Mutating an antibody Fv against a phage-related protein

The target is a phage-related protein from Bacteria candidate phyla, possibly a single domain of it: MAWNIYFFQTARGEKVVKEFIKNLEGKTIGKISHNLDLLKIHGPFLGMPYSKKLTKEISELRIRGREEIRILYTFSKNSIYLLHAFKKKTQKTPKKEIKIAEERKNILDTI

The starting Fv, numbered sequentially along each chain, is: VH: EVQLQQSGPELVKPGASVKVSCKASGYDFTDGLIYWVKQSHGKSLEWIGYILPSTGLTSYNQKFKGKATLTVDKSSSTAFMHLNSLTSEDSAVYYCARLGPNTNPAMDYWGQGTSVTVSS VL: DIVLTQSPASLAVSLGQRATISCKASQSISFEGIPFVNWYQQKPGQPPKLLIYATSNRASAIPARFSGSGSGTDFTLNIHPVQEEDAATYYCQQSRRYQVTFGGGTKLEIK

Co-folded model of the target and the binder:
Amino acid sequence: MAWNIYFFQTARGEKVVKEFIKNLEGKTIGKISHNLDLLKIHGPFLGMPYSKKLTKEISELRIRGREEIRILYTFSKNSIYLLHAFKKKTQKTPKKEIKIAEERKNILDTI
Amino acid sequence: EVQLQQSGPELVKPGASVKVSCKASGYDFTDGLIYWVKQSHGKSLEWIGYILPSTGLTSYNQKFKGKATLTVDKSSSTAFMHLNSLTSEDSAVYYCARLGPNTNPAMDYWGQGTSVTVSS
Amino acid sequence: DIVLTQSPASLAVSLGQRATISCKASQSISFEGIPFVNWYQQKPGQPPKLLIYATSNRASAIPARFSGSGSGTDFTLNIHPVQEEDAATYYCQQSRRYQVTFGGGTKLEIK
């Protein structure tokens, strides 16, 4: 069973995660493509080192290497929404990044 | 450094099974995934399936569902491919290959190959 | 299924000249503008060896005489200048999807 993956859009139509990815090195973009493909196929069963559950509703996709990228995502109605992306600088995912993802999740739930 | 060492050649009769091993060294076995690839004599390369050593999750080429079963033993850093109900069409060289964590999705290290010959 | 068609099937090139190998994909193999074509060299009795990944990036320790290029669905491996040790079969591969597929191979002989 394959999941559909969607990029979150702001009220102004900005695909903020897509634009974040676009500005990365080609090597990192390739790793993201691969890890999204694994997420699409394995969904909630995808675990470490590729994915980690952060809260009840928010999980992180982990892209390791020269650039350490995290993409925060959620499951909604047989689909996966990519909510927020950032470059990791610490071992723990900062609470502010999780908050951004949670706010965007709440927006999805009201639509 | 990074090495994938496969088990030796197999000569078997039709209907038998074989288990090919692929021992990894020189990197964290749970980082990345292992593909298995078939190369029949004089033919191109064909993926069989992959396994994520960290979780044991697998995905198979539809052509090889029911034929191949992939497993890992994390304590020995070894991946295994079991082929059942062998026929002459299964005679090939079988490779394990790492999808490298540092290269864009590409098979950067390959085992030396395991020849499987099914003789009638 | 993404089909890769290589041409020519075989090629004979004089020492020091240019070998050009084509790989055409049946559909897009790009993610965020980056095409995911890899090239491998295989000599008799040996496993494939990664030469080029993500269209144009040389793998570790691969000489500069190997180069890759292409866009859309049309991709090329160039070997210039060709040396005796380059006699081998060359395969393209798409890795845009986890269901990786390989081209049929191109055998390079040195005249």
């Amino acid at each position: 069973m394959a999941w559909n993956i969607y990029f979150f859009q702001t009220a102004r139509g900005e695909k903020v995660v897509k634009e974040f990815i676009k500005n990365l090195e080609g090597k990192t973009i390739g790793k993201i493509s691969h890890n999204l493909d694994l997420l699409k196929i394995h969904g909630p069963f995808l675990g470490m080192p590729y994915s980690k559950k952060l809260t009840k509703e928010i999980s992180e996709l982990r892209i390791r290497g020269r650039e350490e990228i995290r993409i925060l995502y959620t499951f909604s109605k047989n689909s996966i929404y990519l909510l927020h992306a950032f470059k990791k600088k610490t071992q723990k995912t900062p609470k502010k990044e999780i908050k951004i993802a949670e706010e965007r999740k709440n927006i999805l739930d009201t639509i | 450094e990074v090495q994938l060492q496969q088990s030796g050649p197999e000569l078997v009769k039709p209907g038998a099974s074989v288990k090919v091993s692929c021992k990894a060294s020189g990197y964290d076995f749970t980082d990345g995934l292992i593909y298995w690839v078939k190369q029949s004599h004089g033919k191109s390369l064909e993926w069989i399936g992959y396994i994520l050593p960290s979780t044991g999750l697998t995905s198979y080429n539809q052509k090889f569902k029911g034929k191949a079963t992939l497993t890992v033993d994390k304590s020995s850093s070894t991946a295994f491919m079991h082929l059942n109900s062998l026929t002459s069409e299964d005679s090939a060289v079988y490779y394990c290959a790492r999808l490298g964590p540092n290269t864009n999705p590409a098979m950067d290290y390959w085992g030396q190959g395991t020849s499987v010959t099914v003789s009638s | 299924d993404i089909v890769l068609t290589q041409s020519p099937a075989s090629l004979a090139v004089s020492l020091g000249q240019r070998a050009t190998i084509s790989c055409k994909a049946s559909q897009s193999i790009s993610f965020e503008g980056i095409p995911f074509v890899n090239w491998y060299q295989q000599k008799p009795g040996q496993p494939p060896k990664l030469l080029i990944y993500a269209t144009s990036n040389r793998a570790s320790a691969i000489p500069a005489r190997f180069s890759g290029s292409g866009s859309g669905t049309d991709f090329t491996l160039n070997i210039h200048p060709v040396q005796e040790e380059d006699a081998a079969t060359y395969y393209c591969q798409q890795s845009r999807r986890y269901q990786v597929t390989f081209g049929g191979g191109t055998k390079l002989e040195i005249k």

Every structure and every change in binding described here is a prediction, not a measurement.

Trial 1 combines heavy-chain T30→I with light-chain F31→M. In the starting template, T30 only grazes target P49, while F31, in CDR-L1, lies against the target's helical I29, I32, S33 and L36. Predicted binding is weaker. I30 remains peripheral, M31 keeps only I29 and S33, and light-chain salt bridges to target K18 and D37 disappear. Methionine probably covers this patch less well than a ring, though the paired mutations share the result.

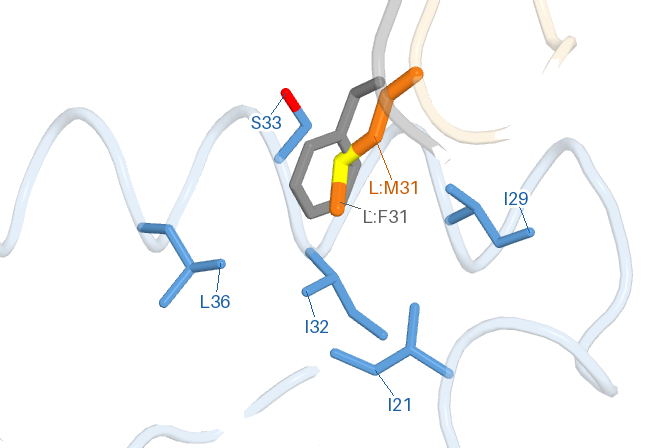
Light-chain F31→M beside target I29, I32, S33 and L36, with the old side chain gray, the new one orange and the target blue. Each close-up shows one of several predicted models, with close polar atoms joined by dashes; the text goes by what most predictions agree on, which may be fewer bonds.

Trial 2 is light-chain E32→F, replacing a CDR-L1 glutamate that touches target I29 and forms a salt bridge with K18. Predicted affinity increases, and this becomes the template. The ring settles against target F7, K18, I21, K22 and I29. Those hydrophobic residues and lysine stems make a greasy surface, and covering it seems worth more than the ion pair.

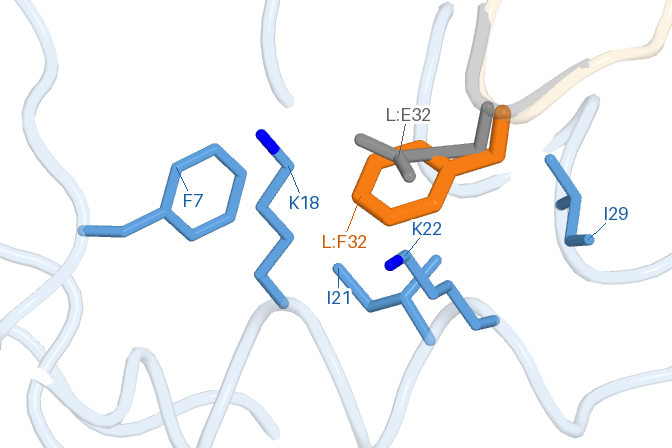
Light-chain E32→F with target F7, K18, I21, K22 and I29.

Trial 3 pairs heavy-chain L57→W with light-chain Y98→H. L57, in CDR-H2, rests on target H42 and F45; Y98, in CDR-L3, meets D37 and I41 and makes a backbone hydrogen bond to D37. Predicted binding is far weaker. W57 loses H42, and H98 keeps the hydrogen bond but no longer packs against D37. Either could fit poorly, although these modest losses hardly explain so large a drop.

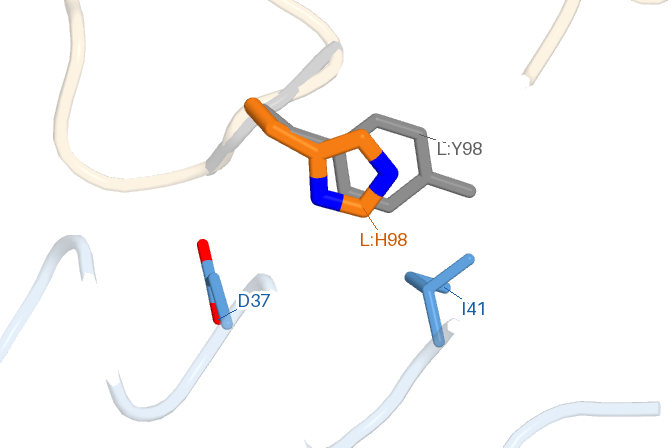
Light-chain Y98→H with target D37 and I41.

In trial 4, heavy-chain P105→K replaces a CDR-H3 proline lying on target G30 and H34. Predicted affinity is about the same, so the template stands. The lysine keeps H34, hydrogen-bonds to S33 and forms a salt bridge with D37. Meanwhile, light-chain R96 and R97 lose their bonds to those same partners, which suggests an exchange with little net gain.

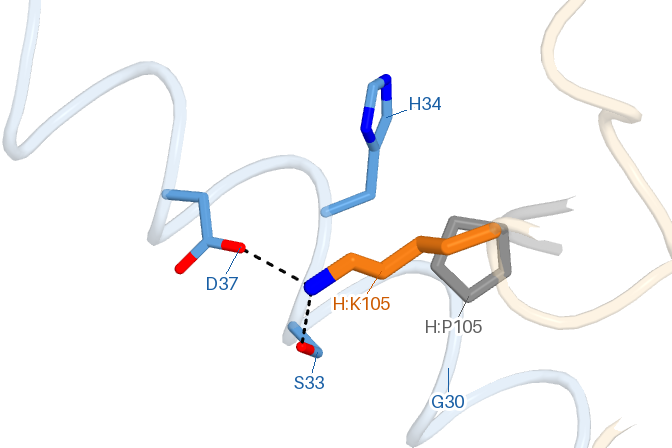
Heavy-chain P105→K with target G30, S33, H34 and D37.

Trial 5 makes heavy-chain L52→V, where the CDR-H2 leucine touches target Y50, and light-chain F31→S, at the ring covering I29, I32, S33 and L36. Predicted affinity decreases. V52 still reaches Y50, but S31 offers only a hydrogen bond to S33, and light-chain R96 and R97 lose their bonds to S33 and D37. Uncovering the hydrophobic patch is the likelier cost, though neither mutation is tested alone.

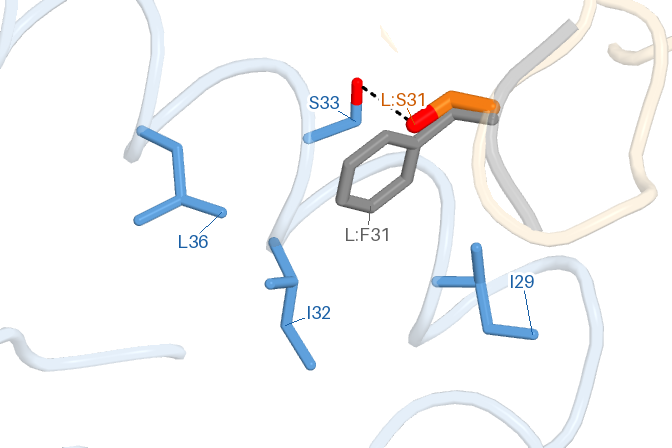
Light-chain F31→S with target I29, I32, S33 and L36.

Trial 6 is light-chain R97→N. This CDR-L3 arginine pairs with target D37 but also sits near the like charge of K40. Predicted binding is essentially unchanged, and the mutation is not kept. N97 hydrogen-bonds to D37 through its backbone, while light-chain R96 takes over the salt bridge, plausibly compensating.

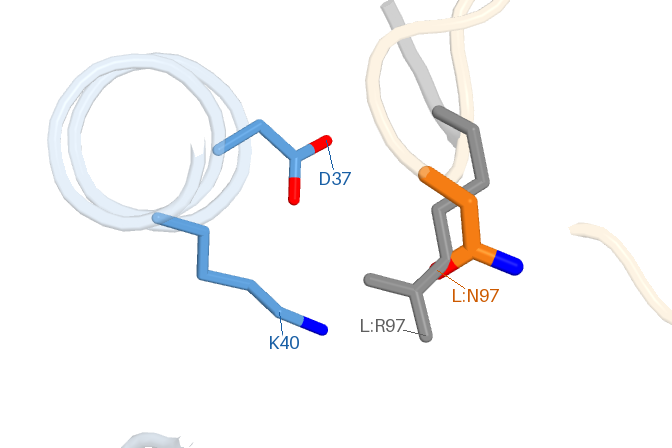
Light-chain R97→N with target D37 and K40.

Trial 7, heavy-chain L33→F, enlarges a CDR-H1 residue that just brushes target H34 and Y50 in the template. The result is weaker predicted binding. The ring reaches target L38, but heavy-chain L99 loses H34 and P105 loses G30. The added bulk may push CDR-H3 off the helix.

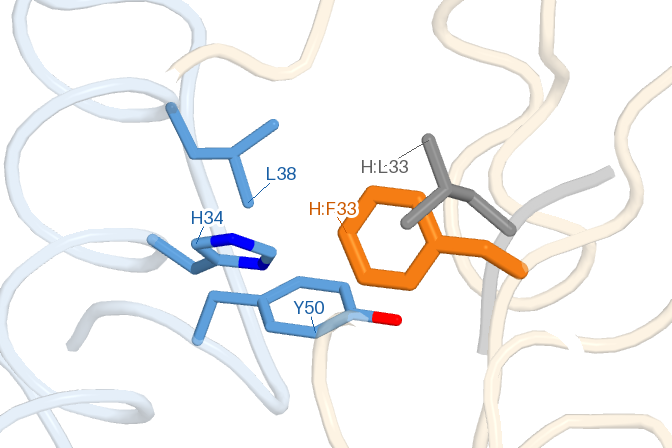
Heavy-chain L33→F with target H34, L38 and Y50.

In trial 8, heavy-chain L99→H replaces a CDR-H3 leucine resting on target H34. Predicted affinity holds about level, and the template stays. The histidine preserves that packing and adds a hydrogen bond to H34, but light-chain R97 and Y98 lose their bonds to D37. Gains and losses may simply cancel.

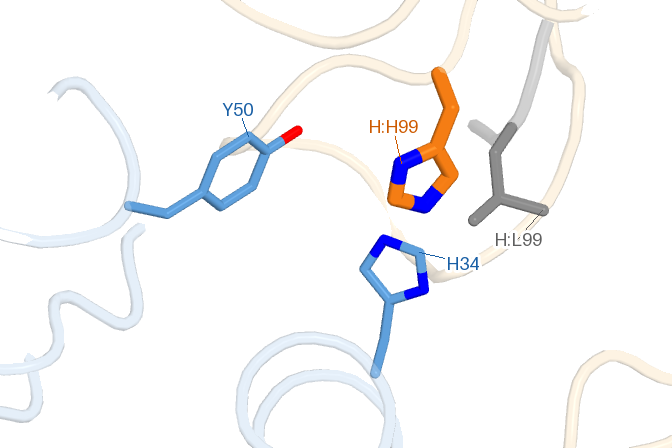
Heavy-chain L99→H with target H34 and Y50.

Trial 9 joins heavy-chain N104→H to light-chain I34→R. N104, in CDR-H3, hydrogen-bonds to the backbone of target K27, and I34, in CDR-L1, touches G26 and I29. There is little change in predicted binding, and neither is kept. H104 gives up the bond and only skims G30 and K31, while R34 retains the isoleucine's contacts, presumably through its aliphatic stem.

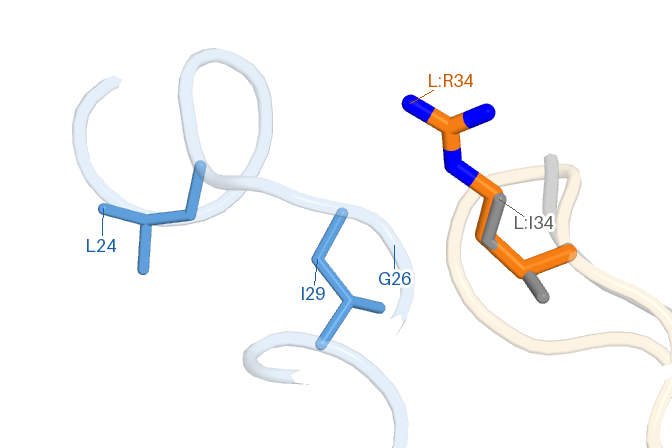
Light-chain I34→R with target L24, G26 and I29.

Trial 10 tries heavy-chain L52→F and N104→L, altering the contact with target Y50 and the hydrogen bond to K27, respectively. Predicted affinity decreases. F52 spreads across target L38, H42, L46 and Y50, and L104 meets K31 and H34, but the K27 bond goes and heavy-chain P105 leaves G30. The extra packing may come at the price of how CDR-H3 sits.

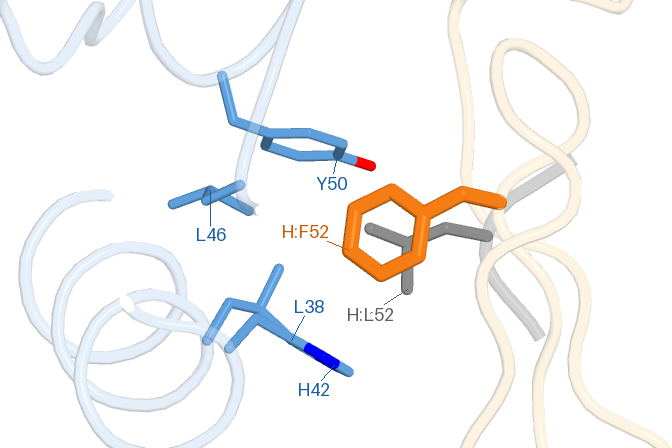
Heavy-chain L52→F with target L38, H42, L46 and Y50.

Trial 11 combines heavy-chain L52→F, at the leucine on target Y50, with light-chain Y53→W, at a framework tyrosine barely reaching K27. Predicted binding is much weaker. F52 makes the same broad contacts as before, and W53 leans on K27, so the contacts do not explain the drop. Appearing in both losing pairs makes F52 suspect, perhaps through crowding, without proving it responsible.

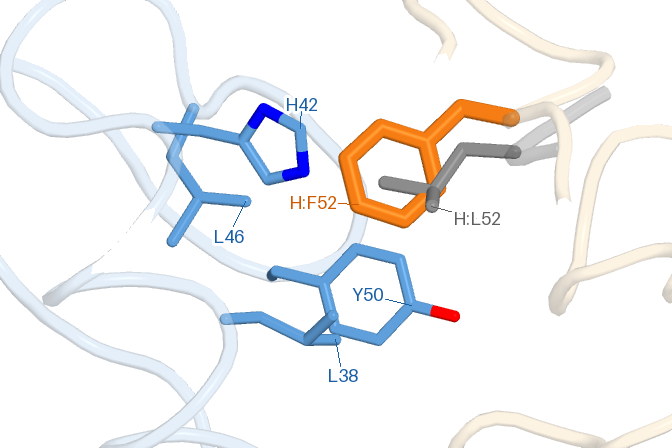
Heavy-chain L52→F with target L38, H42, L46 and Y50.

Trial 12, light-chain R97→E, reverses the charge that pairs with target D37 near K40. Predicted affinity hardly moves, leaving the template in place. The glutamate has only marginal contact with D37. Since arginine, asparagine and glutamate fare alike, this salt bridge appears to contribute little overall.

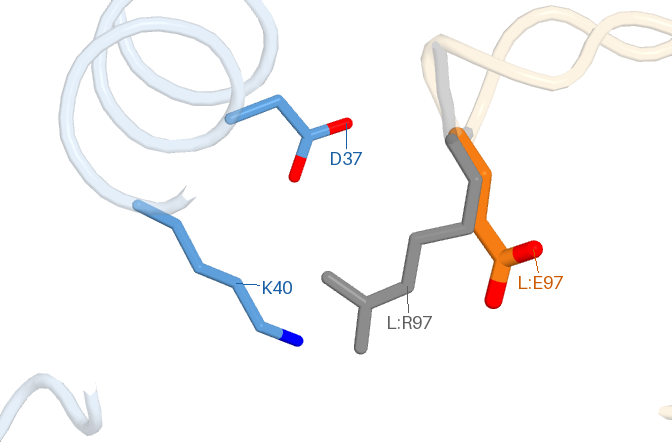
Light-chain R97→E with target D37 and K40.

Trial 13 brings together heavy-chain N104→F and P105→K, replacing the hydrogen bond to target K27 and the proline on G30 and H34. Predicted binding is stronger, and both enter the template. F104 lies over G26, K27 and G30, where the glycines leave room for a ring. K105 touches H34 and bonds to S33 and D37, and light-chain R96 also pairs with D37, though heavy-chain D31 loses its salt bridge to target R64. Because K105 alone was neutral, the gain probably comes from F104 or from the two cooperating.

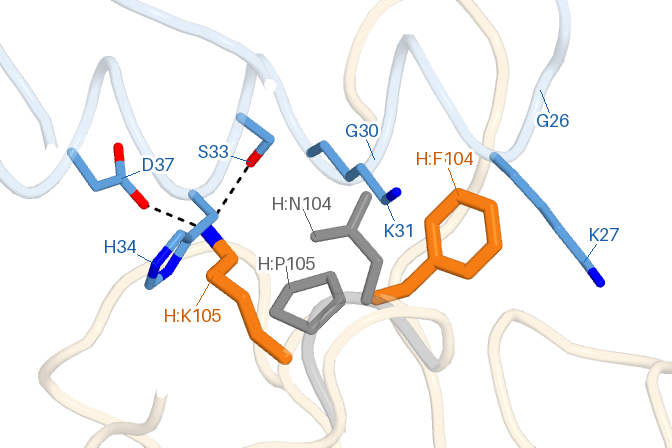
Heavy-chain N104→F and P105→K with target G26, K27, G30, K31, S33, H34 and D37.

Trial 14 makes heavy-chain S54→A and light-chain Y98→L. In the current template, S54, in CDR-H2, touches target P49, and Y98 packs only against I41. Predicted affinity increases, and both are kept. A54 stays on P49, while L98 fits against D37, L38 and I41. Both offer nonpolar side chains to largely nonpolar surfaces, a plausible benefit, but their contributions cannot be separated.

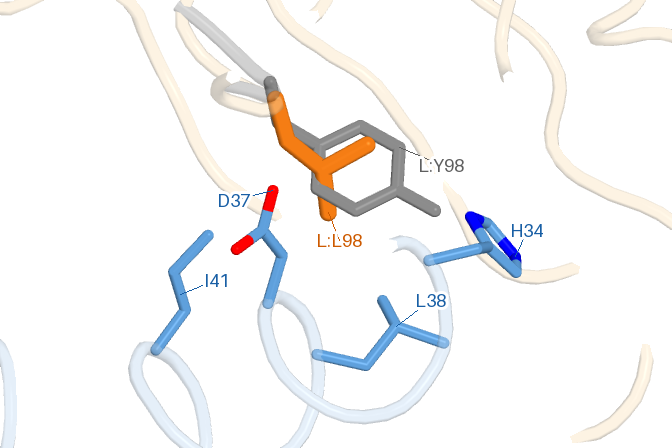
Light-chain Y98→L with target H34, D37, L38 and I41.

This design is the best overall, with a confidently modelled interface and far stronger predicted binding than the start. It carries heavy-chain S54→A, N104→F and P105→K, and light-chain E32→F and Y98→L: VH: EVQLQQSGPELVKPGASVKVSCKASGYDFTDGLIYWVKQSHGKSLEWIGYILPATGLTSYNQKFKGKATLTVDKSSSTAFMHLNSLTSEDSAVYYCARLGPNTFKAMDYWGQGTSVTVSS VL: DIVLTQSPASLAVSLGQRATISCKASQSISFFGIPFVNWYQQKPGQPPKLLIYATSNRASAIPARFSGSGSGTDFTLNIHPVQEEDAATYYCQQSRRLQVTFGGGTKLEIK

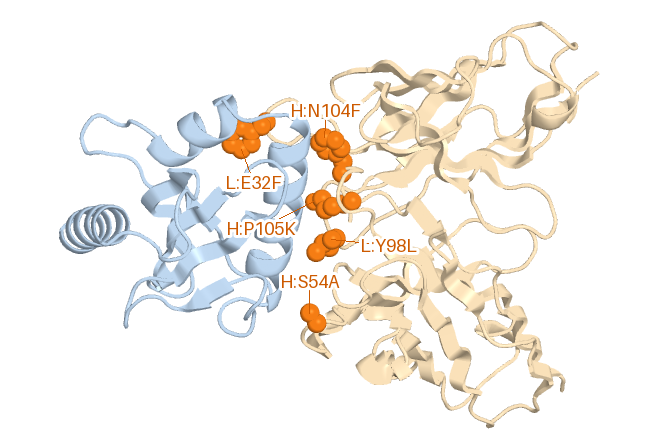
The final complex, target pale blue and binder pale orange, with side chains that differ from the start as orange spheres.

The predictions favor hydrophobic cover along the target's helical face. The clearest case is an aromatic ring at light-chain 32, over target F7, I21, I29 and the stems of K18 and K22. Evidence from paired mutations supports phenylalanine at light-chain 31 over I29, I32 and L36, phenylalanine at heavy-chain 104 over G26 and G30, and leucine at light-chain 98 against L38 and I41. Target S33 and D37 form the polar center, served by heavy-chain K105 and light-chain R96, while light-chain 97 tolerates either charge.

Toward the target loop from F45 to Y50, the predictions favor modest nonpolar side chains: leucines at heavy-chain 52 and 57 and alanine at 54. They argue against phenylalanine at heavy-chain 33 and, less directly, against large rings at heavy-chain 52 and 57 or light-chain 53, histidine at light-chain 98, and removing the ring at light-chain 31. Extra contacts alone do not ensure stronger predicted binding.